# Single-residue replacements in a nanobody designed against Lsr2

The target was the Lsr2 protein from Streptosporangiaceae.

Target sequence: MKIDPNDLVGYVEIVARAHDTYGVTIPADTARSWEKRRAAWEKAGRPARSAARPSHEPMPDPIIKSVNGSPTWLWSEIAPWLERTGKTTKAAE

Starting nanobody, numbered sequentially along the chain: QLQLVESGGGLVQAGGSMRLSCAASRNFNIIRRGWHRQAPGKQRELVAKIILVIPDYADSVKGRFTISRDNTKNTVYLQMNSLKVEDTAVYYCAARLFGIPDLYWGQGTQVTVSS

All structures and outcomes were computed, with each interface judged by prediction and not by experiment.

(1) Tyrosine in place of Asp56, in the binder's CDR2, gave a much poorer predicted binder than the starting design. The aspartate had formed a salt bridge with target Lys65, which a neutral aromatic side chain could not reproduce. The model found no reliable pose for this design, so lost charge and added bulk both remained possible causes.

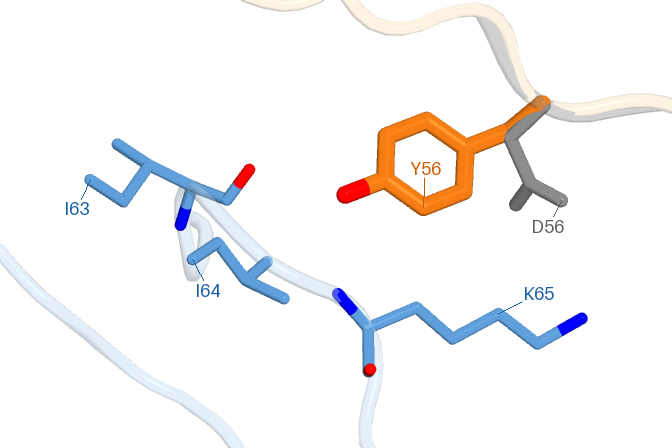
Tyrosine (orange) in place of Asp56 (gray), overlaid on the earlier pose, with target Ile63, Ile64 and Lys65 in blue. Here and below, any dashes link polar atoms that lie close in one sampled model; the text follows the consensus of the predictions, so the two can differ.

(2) With histidine in place of Arg32 in CDR1, the modelled interface deteriorated sharply. The arginine had made salt bridges to target Glu42 and Asp61, despite lying near the target's positive Arg38 and Arg46. Histidine, shorter and mostly neutral, probably could not engage both acids, and the binder's placement became uncertain.

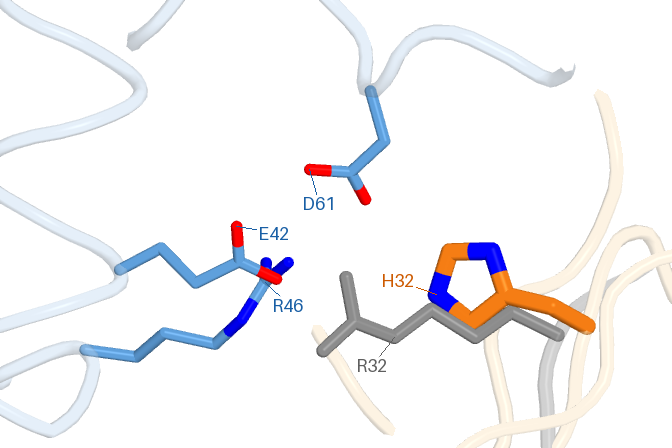
Histidine in place of Arg32, with target Glu42, Arg46 and Asp61.

(3) Leucine in place of Asp102 in CDR3 was predicted to be very harmful. Asp102 had paired with target Arg49, and no dependable complex emerged without it. Leucine is similarly branched but nonpolar, so it presumably left that arginine without a countercharge.

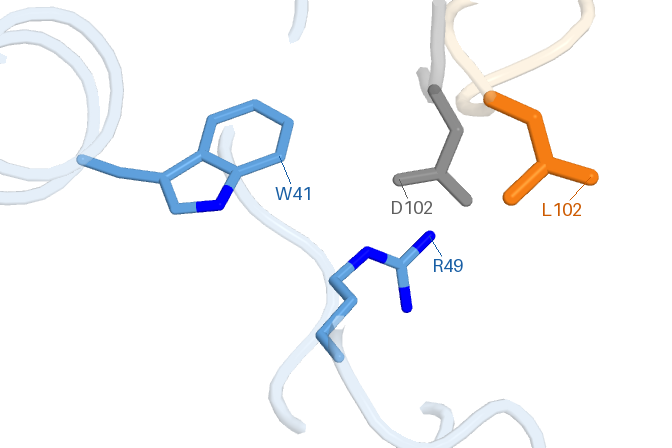
Leucine in place of Asp102, overlaid on the earlier pose beside target Trp41 and Arg49.

(4) A design with asparagine in place of Phe98 in CDR3 was far less likely to bind, by the model. The ring had rested against target Met1, Leu74, Ser76 and Glu77. A small polar amide probably could not cover this partly hydrophobic patch, and the pose was left unresolved. The starting design remained the running best.

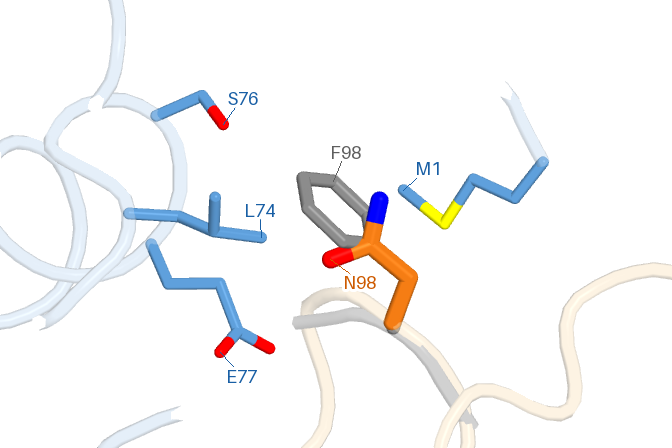
Asparagine in place of Phe98, overlaid on the earlier pose with target Met1, Leu74, Ser76 and Glu77.

(5) With methionine in place of Arg33 in CDR1, the modelled interface improved greatly. Neither residue made a persistent contact with the target, although binder Leu52 gained packing against target Met1. Direct contacts therefore did not explain the result. An uncharged side chain may have suited the nanobody's own fold better, or eased repulsion next to its Arg32. This design became the running best, and Met33 was carried forward.

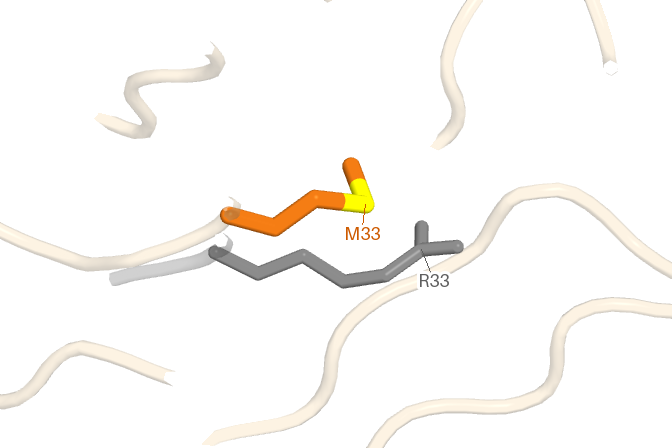
Methionine in place of Arg33, with no target residue near enough to draw.

(6) Phenylalanine in place of Ile30 in CDR1 was expected to hurt severely. The isoleucine had no consistent target partner, yet the new design could not be placed with confidence. The contacts offered no explanation, though the larger ring might have disturbed the loop carrying binder Arg32.

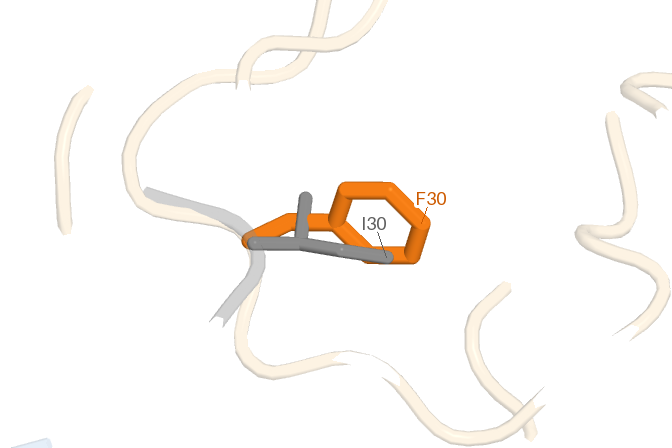
Phenylalanine in place of Ile30, overlaid on the earlier pose, with no target residue within drawing range.

(7) Glutamate in place of Asp56 made a poorer predicted binder than the running best. Aspartate had both packed against target Lys65 and formed a salt bridge with it, whereas glutamate only grazed it. Binder Lys49 gained a salt bridge to target Glu42 but also approached the like charge of target Arg38, and binder Arg44 lost its packing against target Gly45. Since the charge was preserved, the shorter reach of aspartate appeared to matter.

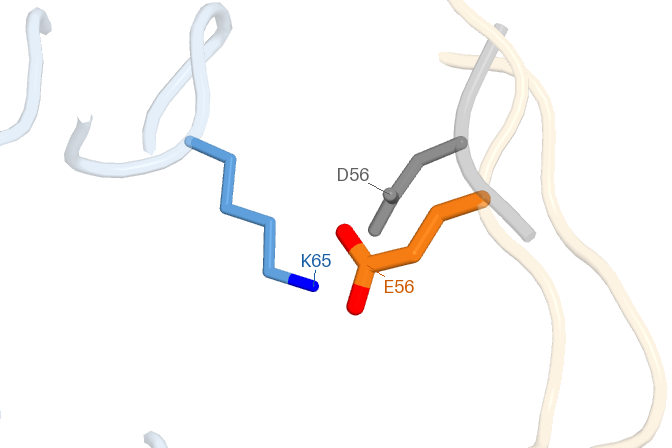
Glutamate in place of Asp56, beside target Lys65.

(8) Arginine in place of Ile54 in CDR2 made binding much less likely, by the model. Ile54 had formed a hydrophobic contact with target Ile64. The design yielded no trustworthy pose, plausibly because a long, charged side chain was a poor match for that aliphatic partner.

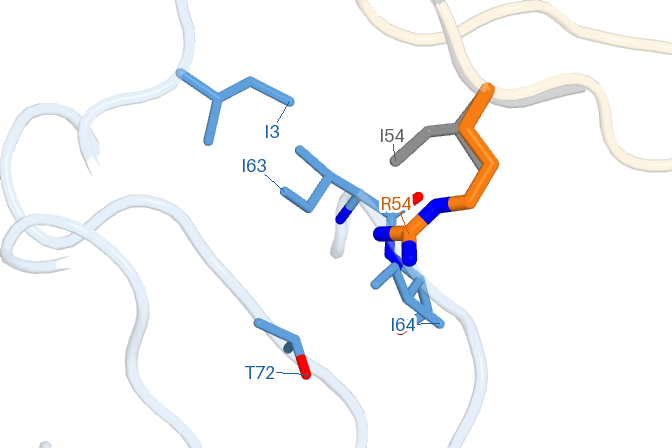
Arginine in place of Ile54, overlaid on the earlier pose with target Ile3, Ile63, Ile64 and Thr72.

(9) With asparagine in place of Arg96 in CDR3, the modelled interface deteriorated markedly. Arginine had bridged target Asp61 and Glu77, while asparagine held no lasting contact. Binder Arg32 rearranged, leaving the vicinity of target Arg46 and trading its salt bridges with Glu42 and Asp61 for one with Glu77 and a hydrogen bond to the Asp61 backbone. Binder Lys49 picked up target Glu42. These new pairings apparently could not compensate for one fewer positive charge among the target's acids.

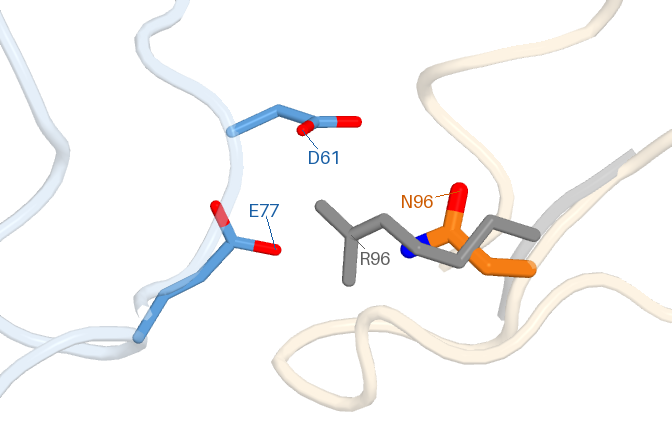
Asparagine in place of Arg96, with target Asp61 and Glu77.

(10) Serine in place of Arg32 was predicted to be highly harmful, and the model settled on no clear pose. Serine lacked both the charge and the length to bridge target Glu42 and Asp61. Any relief of repulsion from target Arg46 seemed minor beside that loss.

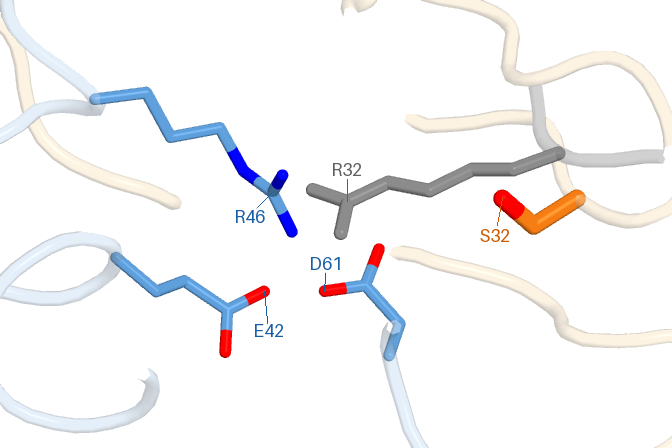
Serine in place of Arg32, with target Glu42, Arg46 and Asp61.

(11) Aspartate in place of Leu52 in CDR2 produced a far poorer predicted binder. The leucine had nestled against target Met1, Ile3 and Ile63, all nonpolar. Burying a carboxylate there would strip away its water without supplying a partner, which may explain why no convincing complex was obtained.

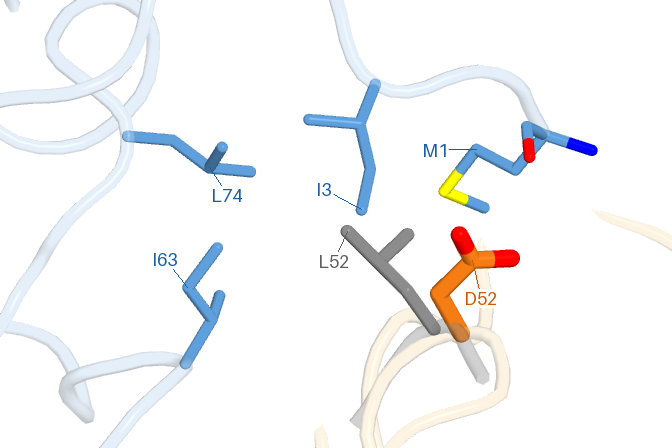
Aspartate in place of Leu52, overlaid on the earlier pose with target Met1, Ile3, Ile63 and Leu74.

(12) Glutamate in place of Ile51 in CDR2 was expected to hurt badly. Ile51 had lain against target Ile63, and the replacement left the binding mode uncertain. The acid probably sacrificed hydrophobic packing and may also have been repelled by nearby target Asp61.

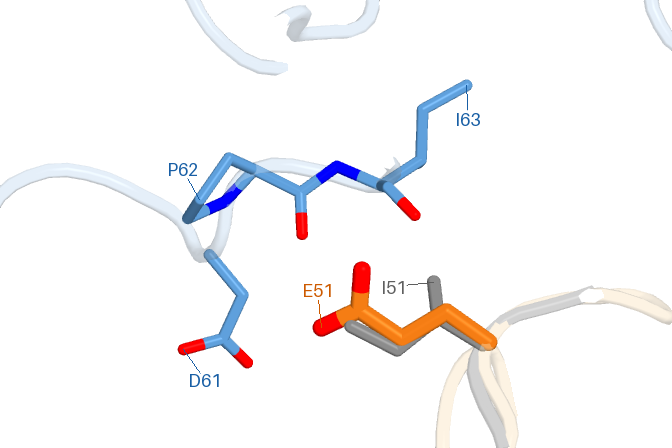
Glutamate in place of Ile51, overlaid on the earlier pose with target Asp61, Pro62 and Ile63.

(13) The design with lysine in place of Arg32 was much less likely to bind, by the model. It kept the positive charge that had paired with target Glu42 and Asp61, yet had no reliable pose. Together with the histidine and serine results, this suggested a need for arginine's broad guanidinium group, which can donate hydrogen bonds to two acids across a wider span.

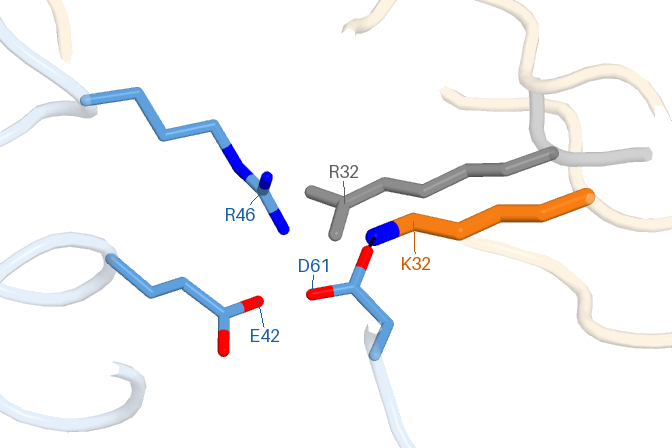
Lysine in place of Arg32, with target Glu42, Arg46 and Asp61.

(14) Valine in place of Pro101 in CDR3 gave a better predicted binder. It retained the proline's backbone hydrogen bond to target Arg46 and its packing against Glu57, and added contacts with target Pro58 and Pro60. The small branched side chain seemed to fit the nonpolar rings of this target loop more fully. The design, carrying Met33 and Val101, became the running best.

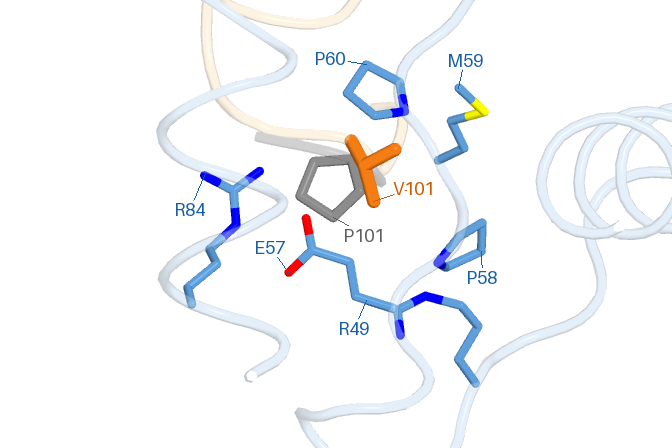
Valine in place of Pro101, with target Arg49, Arg84 and the stretch from Glu57 to Pro60.

(15) With aspartate in place of Leu97 in CDR3, the modelled interface deteriorated substantially. Leucine had only brushed target Glu77, and aspartate made no stable contact. However, the binder shifted on the target, and its Phe98 lost contact with target Met1. Leu97 may therefore have acted indirectly, by supporting the shape of CDR3.

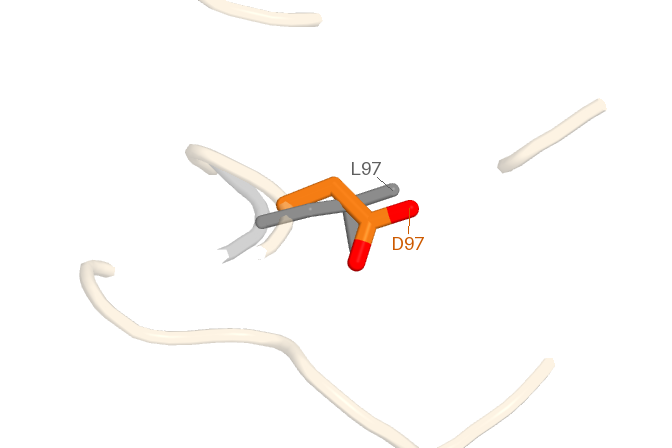
Aspartate in place of Leu97, with the earlier binder overlaid on the new pose and no target residue near enough to draw.

(16) Arginine in place of Val101 was predicted to be strongly harmful. Valine had fitted against target Glu57, Pro58 and Pro60, whereas the arginine design could not be positioned reliably. Although Glu57 offered a possible charge partner, the side chain was probably too large for the site or too close to target Arg46 and Arg49.

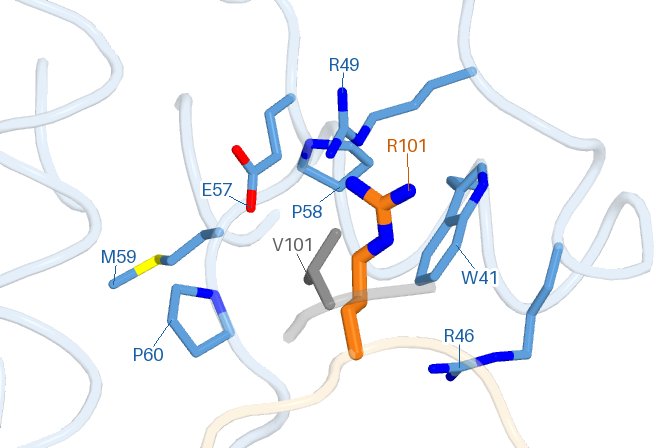
Arginine in place of Val101, with target Trp41, Arg46, Arg49 and Glu57 through Pro60.

(17) Serine in place of Asp102 resulted in a much poorer predicted binder, with no well-defined pose. A hydroxyl could not replace the salt bridge to target Arg49. Because polar serine and nonpolar leucine both fared badly, the negative charge was the likely requirement here.

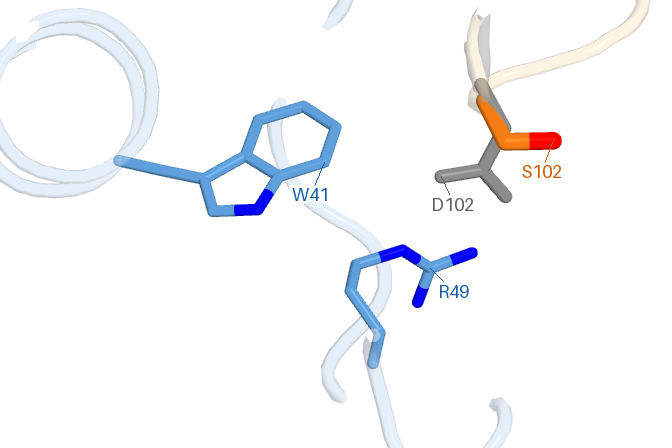
Serine in place of Asp102, overlaid on the earlier pose beside target Trp41 and Arg49.

(18) Glycine in place of Phe98 was expected to hurt greatly. Of the ring's contacts with target Met1, Leu74, Ser76 and Glu77, only a faint touch on Glu77 remained. Binder Leu52 exchanged target Ile63 for Leu74, and binder Ile54 took up the contact with Ile63. As with asparagine, the result pointed to a need for a large nonpolar surface, which this repacking did not seem to restore.

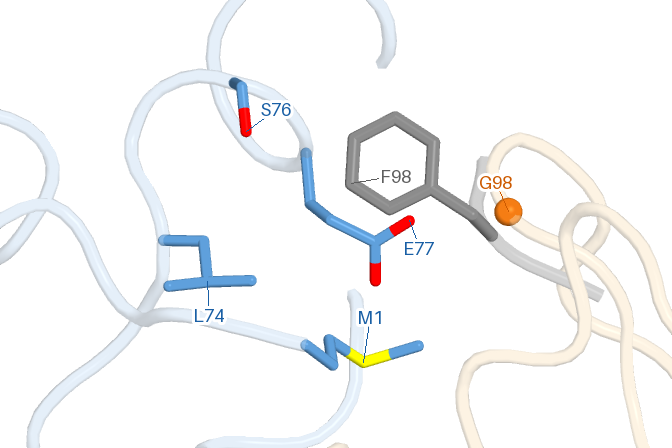
Glycine in place of Phe98, with target Met1, Leu74, Ser76 and Glu77.

(19) Threonine in place of Leu103 in CDR3 left the design far less likely to bind, by the model. Leucine had leaned on target Arg46, whose long side chain offers a packing surface as well as a charge. The shorter, more polar threonine probably covered it less well, though the pose was too uncertain to confirm this.

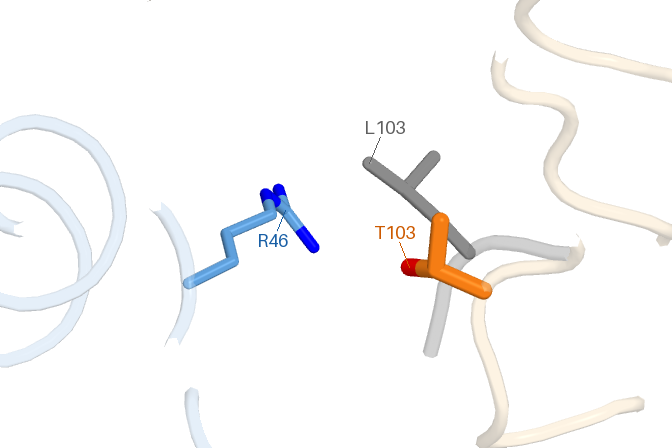
Threonine in place of Leu103, overlaid on the earlier pose beside target Arg46.

The best design overall was design 14, with methionine in place of Arg33 and valine in place of Pro101. It was a far better predicted binder than the starting design, and its interface was modelled with confidence.

Final sequence: QLQLVESGGGLVQAGGSMRLSCAASRNFNIIRMGWHRQAPGKQRELVAKIILVIPDYADSVKGRFTISRDNTKNTVYLQMNSLKVEDTAVYYCAARLFGIVDLYWGQGTQVTVSS

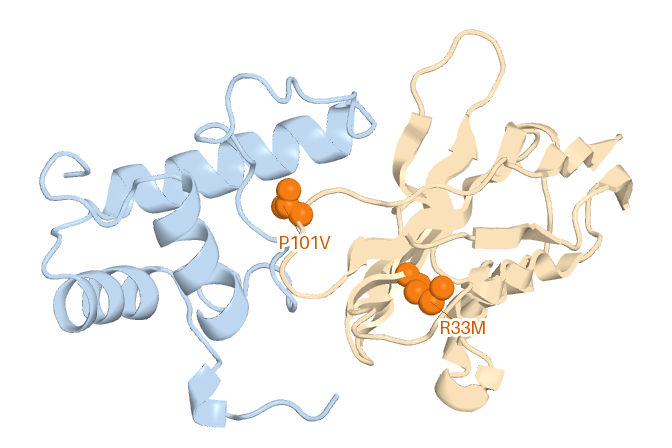
The final complex, with the target in pale blue, the binder in pale orange and the binder's Met33 and Val101 side chains as orange spheres.

For this target, the predictions favored charges matched in both sign and shape. Binder Arg32 bridged target Glu42 and Asp61, and binder Arg96 bridged target Asp61 and Glu77. Binder Asp56 and Asp102 met target Lys65 and Arg49, respectively.

They also favored nonpolar packing around those pairs: a large ring at binder position 98 against target Met1, Leu74, Ser76 and Glu77, and aliphatic residues at 51, 52 and 54 across target Met1, Ile3, Ile63 and Ile64. A compact valine at 101 suited the target's Pro58 and Pro60, and leucine at 103 suited its Arg46. The framework's His36, Arg44, Leu46 and Trp105 and the backbone of binder Gly99 also made contacts, but were not varied. Among positions with little or no target contact, the model preferred methionine to arginine at 33, isoleucine to phenylalanine at 30 and leucine to aspartate at 97.

The predictions argued against putting charges at the nonpolar positions, shrinking Phe98 or Leu103, or neutralizing any of the binder's four salt-bridging residues. Even replacements that kept the charge, lysine at 32 and glutamate at 56, were expected to hurt.